Interviewer: One aspartate stands out at this site, a negative charge on a helix next to hydrophobic side chains and an open strand edge. It belongs to a thioesterase domain-containing protein from a Gammaproteobacteria bacterium.

The target sequence is MFQGNSRELPPFGETLGMDWIETDSSEVCLRLGVSDQVKLTAESDLFHPGAILATLDNACGWCIRQHASYVDGTSMATLNLRVDWLARASMTESLLVTARCESYADDVAHVRGEAFFPSSGKKVAVVQATFMLGTPNTPRDGASNGQDRADDHE

The starting minibinder is HEDREIEFEYDDDEVEADIEEDDGTIVAHVKVHGPKGPPRRYKLEMDEDGSMEATAIVDDDDDDDYPDPPDDDSWWDPGDLIYLALKAYYDN

Folding the sequences together gives this model.
């Protein structure tokens, strides 16, 4: 379980029924539960690929926020997210999704992760993602865009 | 398959998705408007054979782009919106 944040779960993760899974490692682990909301169609026994993508994206963002170089208040935007599918994602059990930050620079972070079935360890997807990072912001009570010309250094 | 336009609301945002399927490849353009910041745009390409890629369209037009980051509680996250658009597309 991570600490120092006021947020327990991502806001959209609660909508899709994602759960935060405590680990002994530095990587983030989320669970995507079996539900009708995440089915491909009403007749399907497959996870919707978009639900898996959202879970992977969410895990990627959180592993950046947990990185030792992350400064609280730094904004993030997903710049690119690529998922390669390795197997069918049958809804026979929940999926686990893990992510780890591979590089953290001043304004960009690169993340890798995977989705897999916990009972067998079989991977159903792998992800790589690139996030744009902003400068740390002042808390929002004075939310002007005064920093739009502040980047004078190279 | 033919082009589809899908519109829905999520968490006070209005989402528009243009989804096009050709030869097993789906291309979706997802646009988000709402009170949470400037419009956001994503391109999704999905190949039924092996990959899905979502890319933020950050230079949509000469928008005088400098980082307009979200508040400290959020980020601009395409995954949730793309999931909802694809779900609407497949639900008929």
């Amino acid at each position: 379980m991570f600490q120092g944040n006021s947020r327990e779960l991502p806001p959209f993760g609660e909508t899709l029924g994602m759960d935060w899974i405590e680990t002994d490692s530095s990587e983030v682990c989320l669970r995507l539960g079996v539900s009708d909301q995440v089915k491909l169609t009403a007749e399907s026994d497959l996870f919707h690929p978009g639900a898996i993508l959202a879970t992977l994206d969410n895990a990627c963002g959180w592993c950046i926020r947990q990185h030792a170089s992350y400064v609280d208040g730094t904004s993030m935007a997903t710049l690119n997210l690529r998922v390669d599918w390795l197997a069918r994602a049958s809804m026979t059990e929940s999926l686990l999704v893990t992510a780890r930050c591979e590089s953290y620079a001043d304004d960009v972070a690169h993340v890798r992760g995977e989705a897999f079935f916990p009972s067998s360890g079989k991977k159903v997807a792998v992800v790589q993602a690139t996030f744009m990072l902003g400068t740390p912001n002042t808390p929002r009570d004075g939310a002007s865009n005064g920093q739009d010309r502040a980047d004078d250094h190279e | 398959h033919e082009d589809r336009e899908i519109e829905f609301e999520y968490d006070d945002d209005e989402v528009e998705a243009d989804i096009e399927e050709d030869d097993g490849t789906i291309v979706a353009h997802v646009k988000v408007h709402g009170p949470k910041g400037p419009p956001r745009r994503y391109k999704l390409e999905m190949d039924e054979d092996g990959s899905m890629e979502a890319t933020a369209i950050v230079d949509d037009d000469d928008d005088d782009d400098y980082p307009d980051p979200p508040d400290d509680d959020s980020w601009w996250d395409p995954g949730d919106l793309i999931y909802l658009a694809l779900k609407a597309y497949y639900d008929n």

How do they meet?

Designer: That aspartate is the target's D57. The binder's fifth strand pairs with target residues L79 to W85, a long binder loop follows target S75 to T78, and the binder's helix lies against target F12, L16 and H48. All structures and effects on binding here are model predictions, and experiments might show something different.

Interviewer: What does the binder mutation D72E do?

Designer: Expected affinity is about unchanged. This loop aspartate only grazes target G73, and glutamate finds no lasting partner. Binder D73 loses its salt bridge to target R7, apparently at little cost.

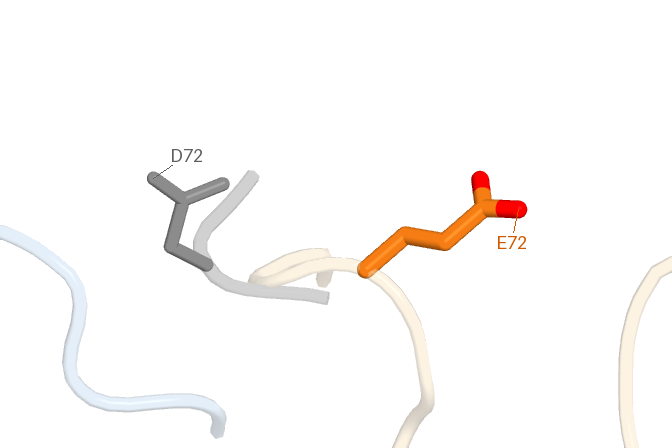
D72E has no target residue near enough to draw; in close-ups, old side chains are gray, new ones orange and target residues blue. Only one of the repeated predictions is pictured each time, with dashes for its possible hydrogen bonds; some don't hold up in repeat predictions, and the text doesn't count them.

Interviewer: And A56G with Y83P?

Designer: That mutant is expected to reduce affinity sharply, and it has no reliable pose. In the parent sequence, strand residue A56 pairs with target L79, while helix residue Y83 rests on target F12, L16, H48, G50 and A51. Glycine loosens strands and proline disrupts helices, so either could be responsible.

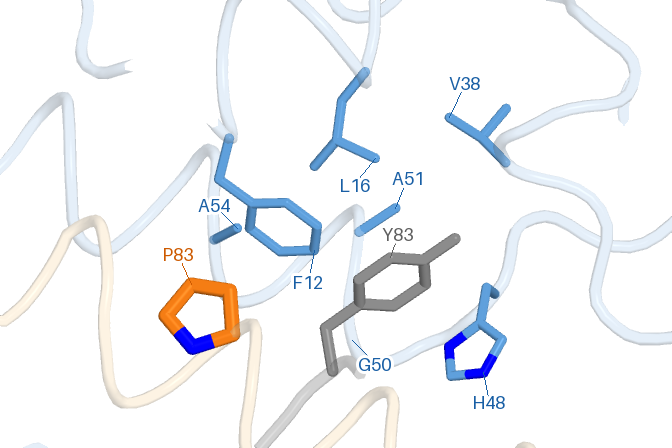
Y83P is shown with target F12, L16, H48, G50 and A51.

Interviewer: What about A54I, in the pairing strand?

Designer: It is expected to enhance affinity, and it becomes the parent sequence. Isoleucine keeps alanine's backbone hydrogen bonding to target L81 and also reaches target L53, with a shift in pose. A branched hydrophobic side chain suits a strand and probably fills space that alanine leaves empty.

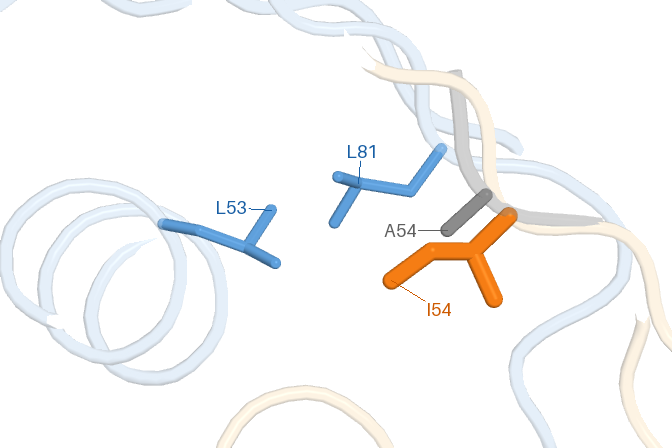
A54I is shown with target L53 and L81.

Interviewer: What happens with E5L and D77I?

Designer: Together they are expected to enhance affinity, so both carry forward. Position 5, in the first strand, has no stable target contact either way. Loop residue D77 hydrogen-bonds to target N58 but puts its negative charge beside target D57. Isoleucine instead lies against target F12 and D57, and the pose moves. Relief of repulsion is the likely explanation, though the mutations aren't separated.

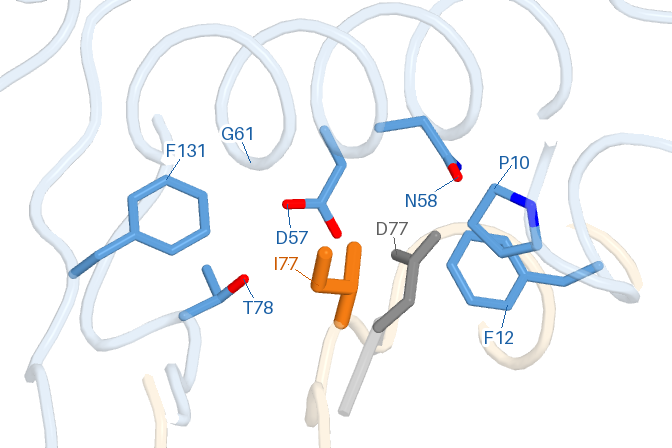
D77I is shown with target F12, D57 and N58.

Interviewer: How do M46Q, Y66L and Y83F fare together?

Designer: They are expected to enhance affinity, and this mutant becomes the parent sequence. Position 46, in the fourth strand, makes no lasting contact before or after. In the loop, L66 keeps tyrosine's contact with target L79, while binder P67 takes over target M132. F83 loses tyrosine's hydrogen bond to the target Q37 backbone but still covers L16, H48, G50 and A51. The ring seems to matter more than its hydroxyl, although no single mutation can claim the gain.

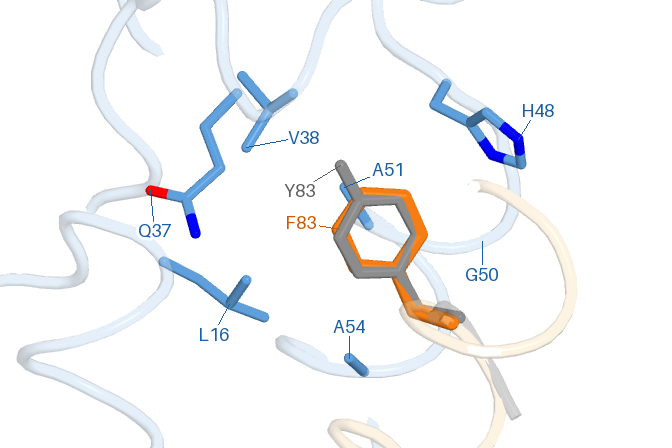
Y83F is shown with target L16, Q37, H48, G50 and A51.

Interviewer: What about S51T, in the pairing strand?

Designer: No real change in affinity is expected, so serine stays. Both side chains hydrogen-bond to target D84. Threonine also touches target R82, but binder E53 loses its salt bridge to that arginine, and the effects may cancel.

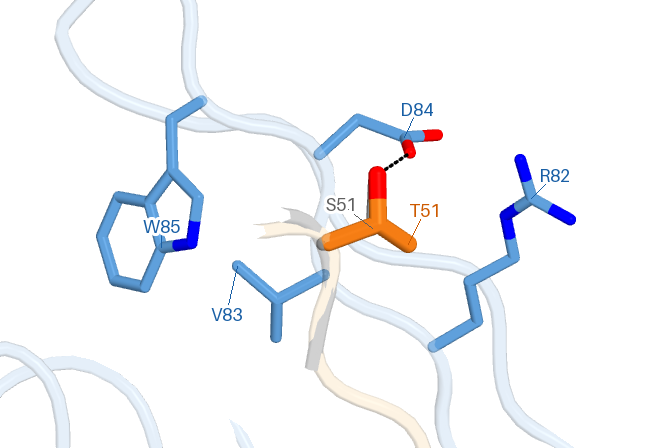
S51T is shown with target R82 and D84.

Interviewer: And P67K with I82V?

Designer: This pair is expected to reduce affinity, so it is dropped. Loop residue P67 sits on target L79 and M132, whereas lysine holds on to nothing, and binder P69 and P70 lose contacts too. Helix position 82 has no steady partner in either form. That points tentatively to proline, whose rigid ring may shape the loop.

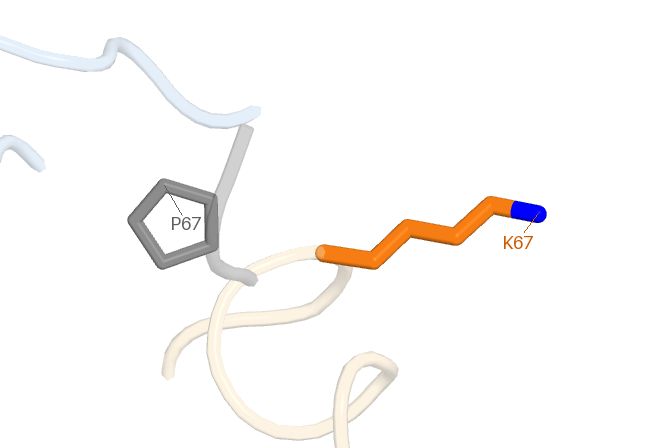
P67K is shown with no target residue near enough to draw.

Interviewer: What comes of D72P and I77Y, both in the loop?

Designer: They are expected to reduce affinity, and neither is kept. Position 72 stays marginal, brushing target R65 instead of G73 and S75. Tyrosine keeps isoleucine's contacts with target D57 and N58 and adds a hydrogen bond to W62. But the pose shifts, and binder M52, E53 and P67 lose contacts, which may outweigh that bond.

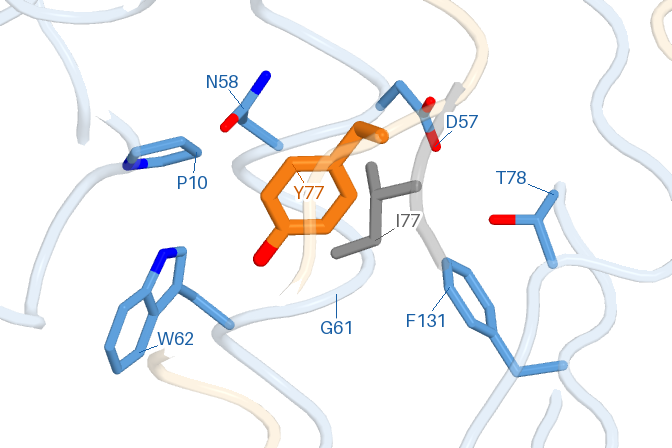
I77Y is shown with target D57, N58 and W62.

Interviewer: How about D11N combined with S51T?

Designer: Affinity is expected to stay about level, and the parent sequence stands. Loop residue D11 has no steady partner, and asparagine merely skims target P11. T51 again keeps the bond to target D84 and touches R82 while binder E53 loses its salt bridge.

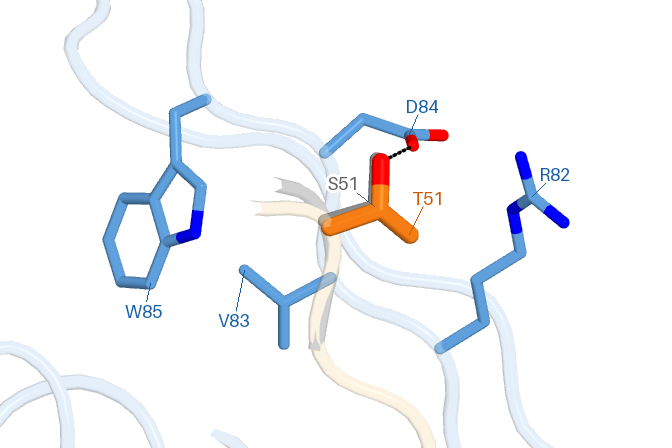
S51T is shown with target R82, V83, D84 and W85.

Interviewer: What do I54L, G79S and D80P do?

Designer: The mutant is expected to reduce affinity greatly and is discarded. Leucine keeps the strand's hydrogen bonds but loses isoleucine's packing on target L53 and L81. Early in the helix, G79 bonds to target D57 through its backbone, and serine adds a side-chain bond while pressing against target L53 and A54. P80 keeps target F12 and touches A54, but gives up aspartate's contact with L16 and bond to N58. The pose shifts, perhaps through crowding, and the blame can't be divided.

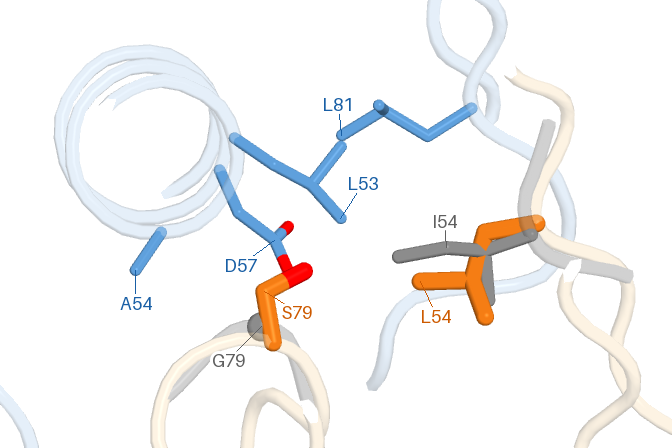
I54L and G79S are shown with target L53, A54, D57 and L81.

Interviewer: And D49T, D73N and P78V?

Designer: These are expected to reduce affinity, so the parent sequence stays. Loop position 49 has no steady contact either way. In the long loop, N73 leaves target G73 and grazes R65, while valine, like proline, touches target T78 from the start of the helix. The pose moves and binder M52, E53 and P67 lose contacts, but the local changes don't clearly explain why.

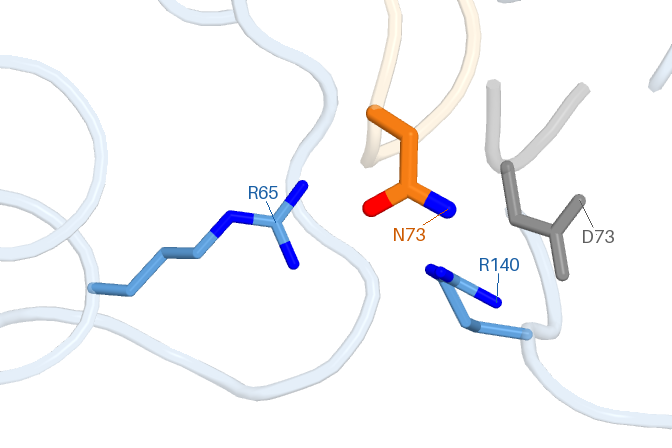
D73N is shown with target R65 and R140.

Interviewer: What about L44I, L66M and W75D?

Designer: They are expected to reduce affinity steeply, and none carries forward. Strand position 44 loses a faint contact with target L53, and M66 adds target M132 to L79. Loop residue W75 covers target W62, R65 and M76. Aspartate forms a salt bridge with R65 and bonds to the M76 backbone, but leaves W62, and binder S74 loses its pairing with M76. A charge may be costly on this partly hydrophobic surface, though it isn't tested alone.

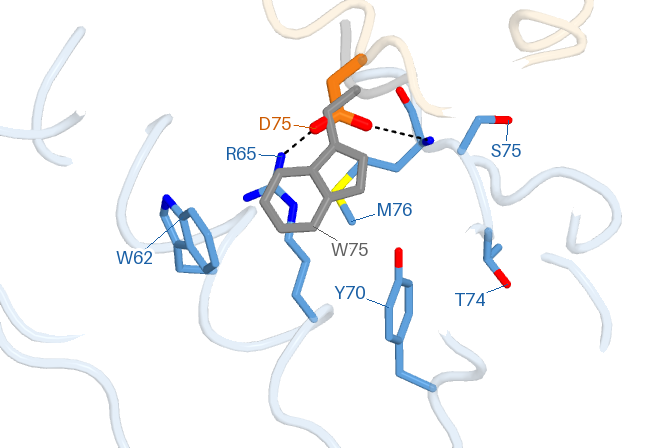
W75D is shown with target W62, R65 and M76.

Interviewer: How do M52Q, D72M and L86F turn out?

Designer: Again the mutant is expected to reduce affinity severely, and it is set aside. Strand residue M52 nestles among target P49, L53 and W85, whereas polar glutamine keeps only the backbone pairing with V83. M72 settles on target G73, and helix residue F86 scarcely reaches target H48, which leucine contacts well. The pose shifts too. Lost methionine packing is a plausible cause, but not an isolated one.

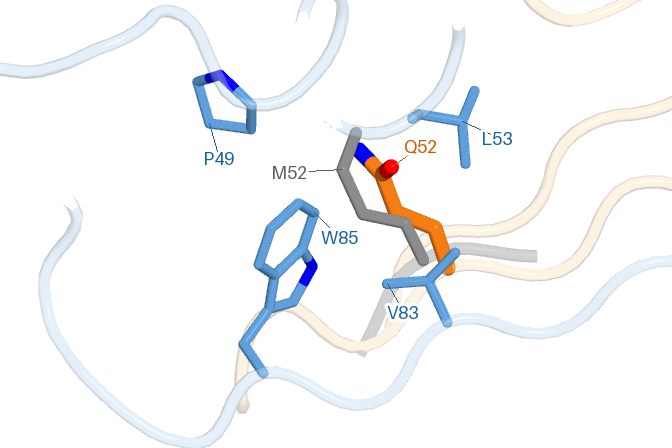
M52Q is shown with target P49, L53, V83 and W85.

Interviewer: What happens with Y10T and W75I?

Designer: They are expected to leave affinity much the same, so the parent sequence holds. In the first strand, T10 still touches target F12 but lacks tyrosine's bond to its backbone. I75 keeps target R65 and M76 without W62. Contact with W62 therefore looks dispensable, and hydrophobic character at binder position 75 may matter more than size.

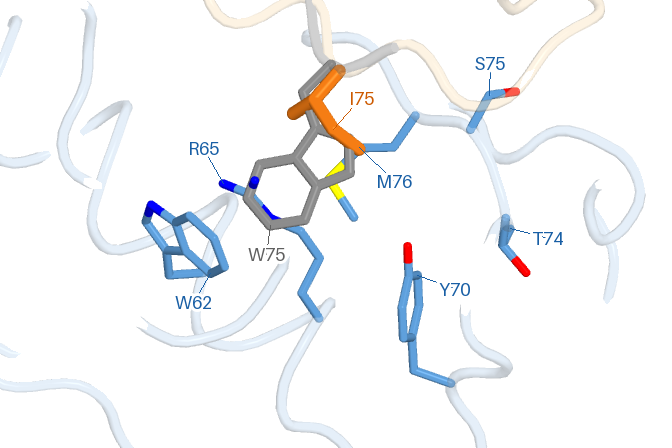
W75I is shown with target W62, R65 and M76.

Interviewer: And I77Y alone?

Designer: By itself it is expected to reduce affinity, so isoleucine stays. Tyrosine touches target P10 and N58 rather than D57 and N58. The pose shifts, and binder E53 and P67 lose contacts. Both tyrosine mutants move this way, suggesting that the ring is too bulky here.

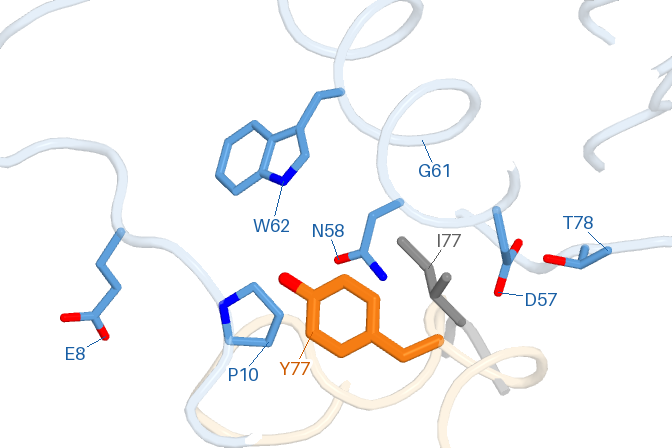
I77Y is shown with target P10, D57, N58 and W62.

Interviewer: Which design comes out best overall?

Designer: The one carrying E5L, M46Q, A54I, Y66L, D77I and Y83F. Its predicted affinity is far better than the start's, and its modelled interface is confident.

Its sequence is HEDRLIEFEYDDDEVEADIEEDDGTIVAHVKVHGPKGPPRRYKLEQDEDGSMEITAIVDDDDDDDLPDPPDDDSWWIPGDLIFLALKAYYDN

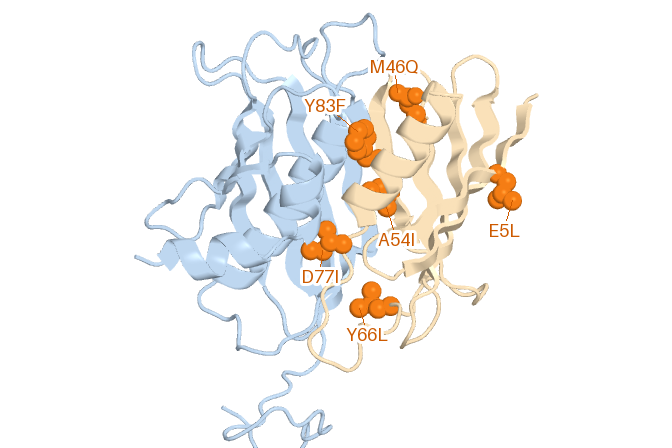
The final complex has the target in pale blue, the binder in pale orange and the side chains that differ from the start as orange spheres.

Interviewer: So what does this target want from a binder?

Designer: The predictions favor a strand paired along target L79 to W85, with isoleucine at binder position 54 reaching target L53. Beside target D57, they favor an uncharged side chain smaller than tyrosine at binder position 77.

Evidence from combined mutations also supports binder M52 against target P49, L53 and W85, P67 against target L79 and M132, a hydrophobic residue at 75, and an aromatic ring at 83 near target L16 and H48. Binder G79 and D80 are worth retaining, while position 51 accepts serine or threonine. The predictions argue against proline within the helix, glycine in the pairing strand, and polar or charged replacements for the hydrophobic anchors, even when these offer a new salt bridge.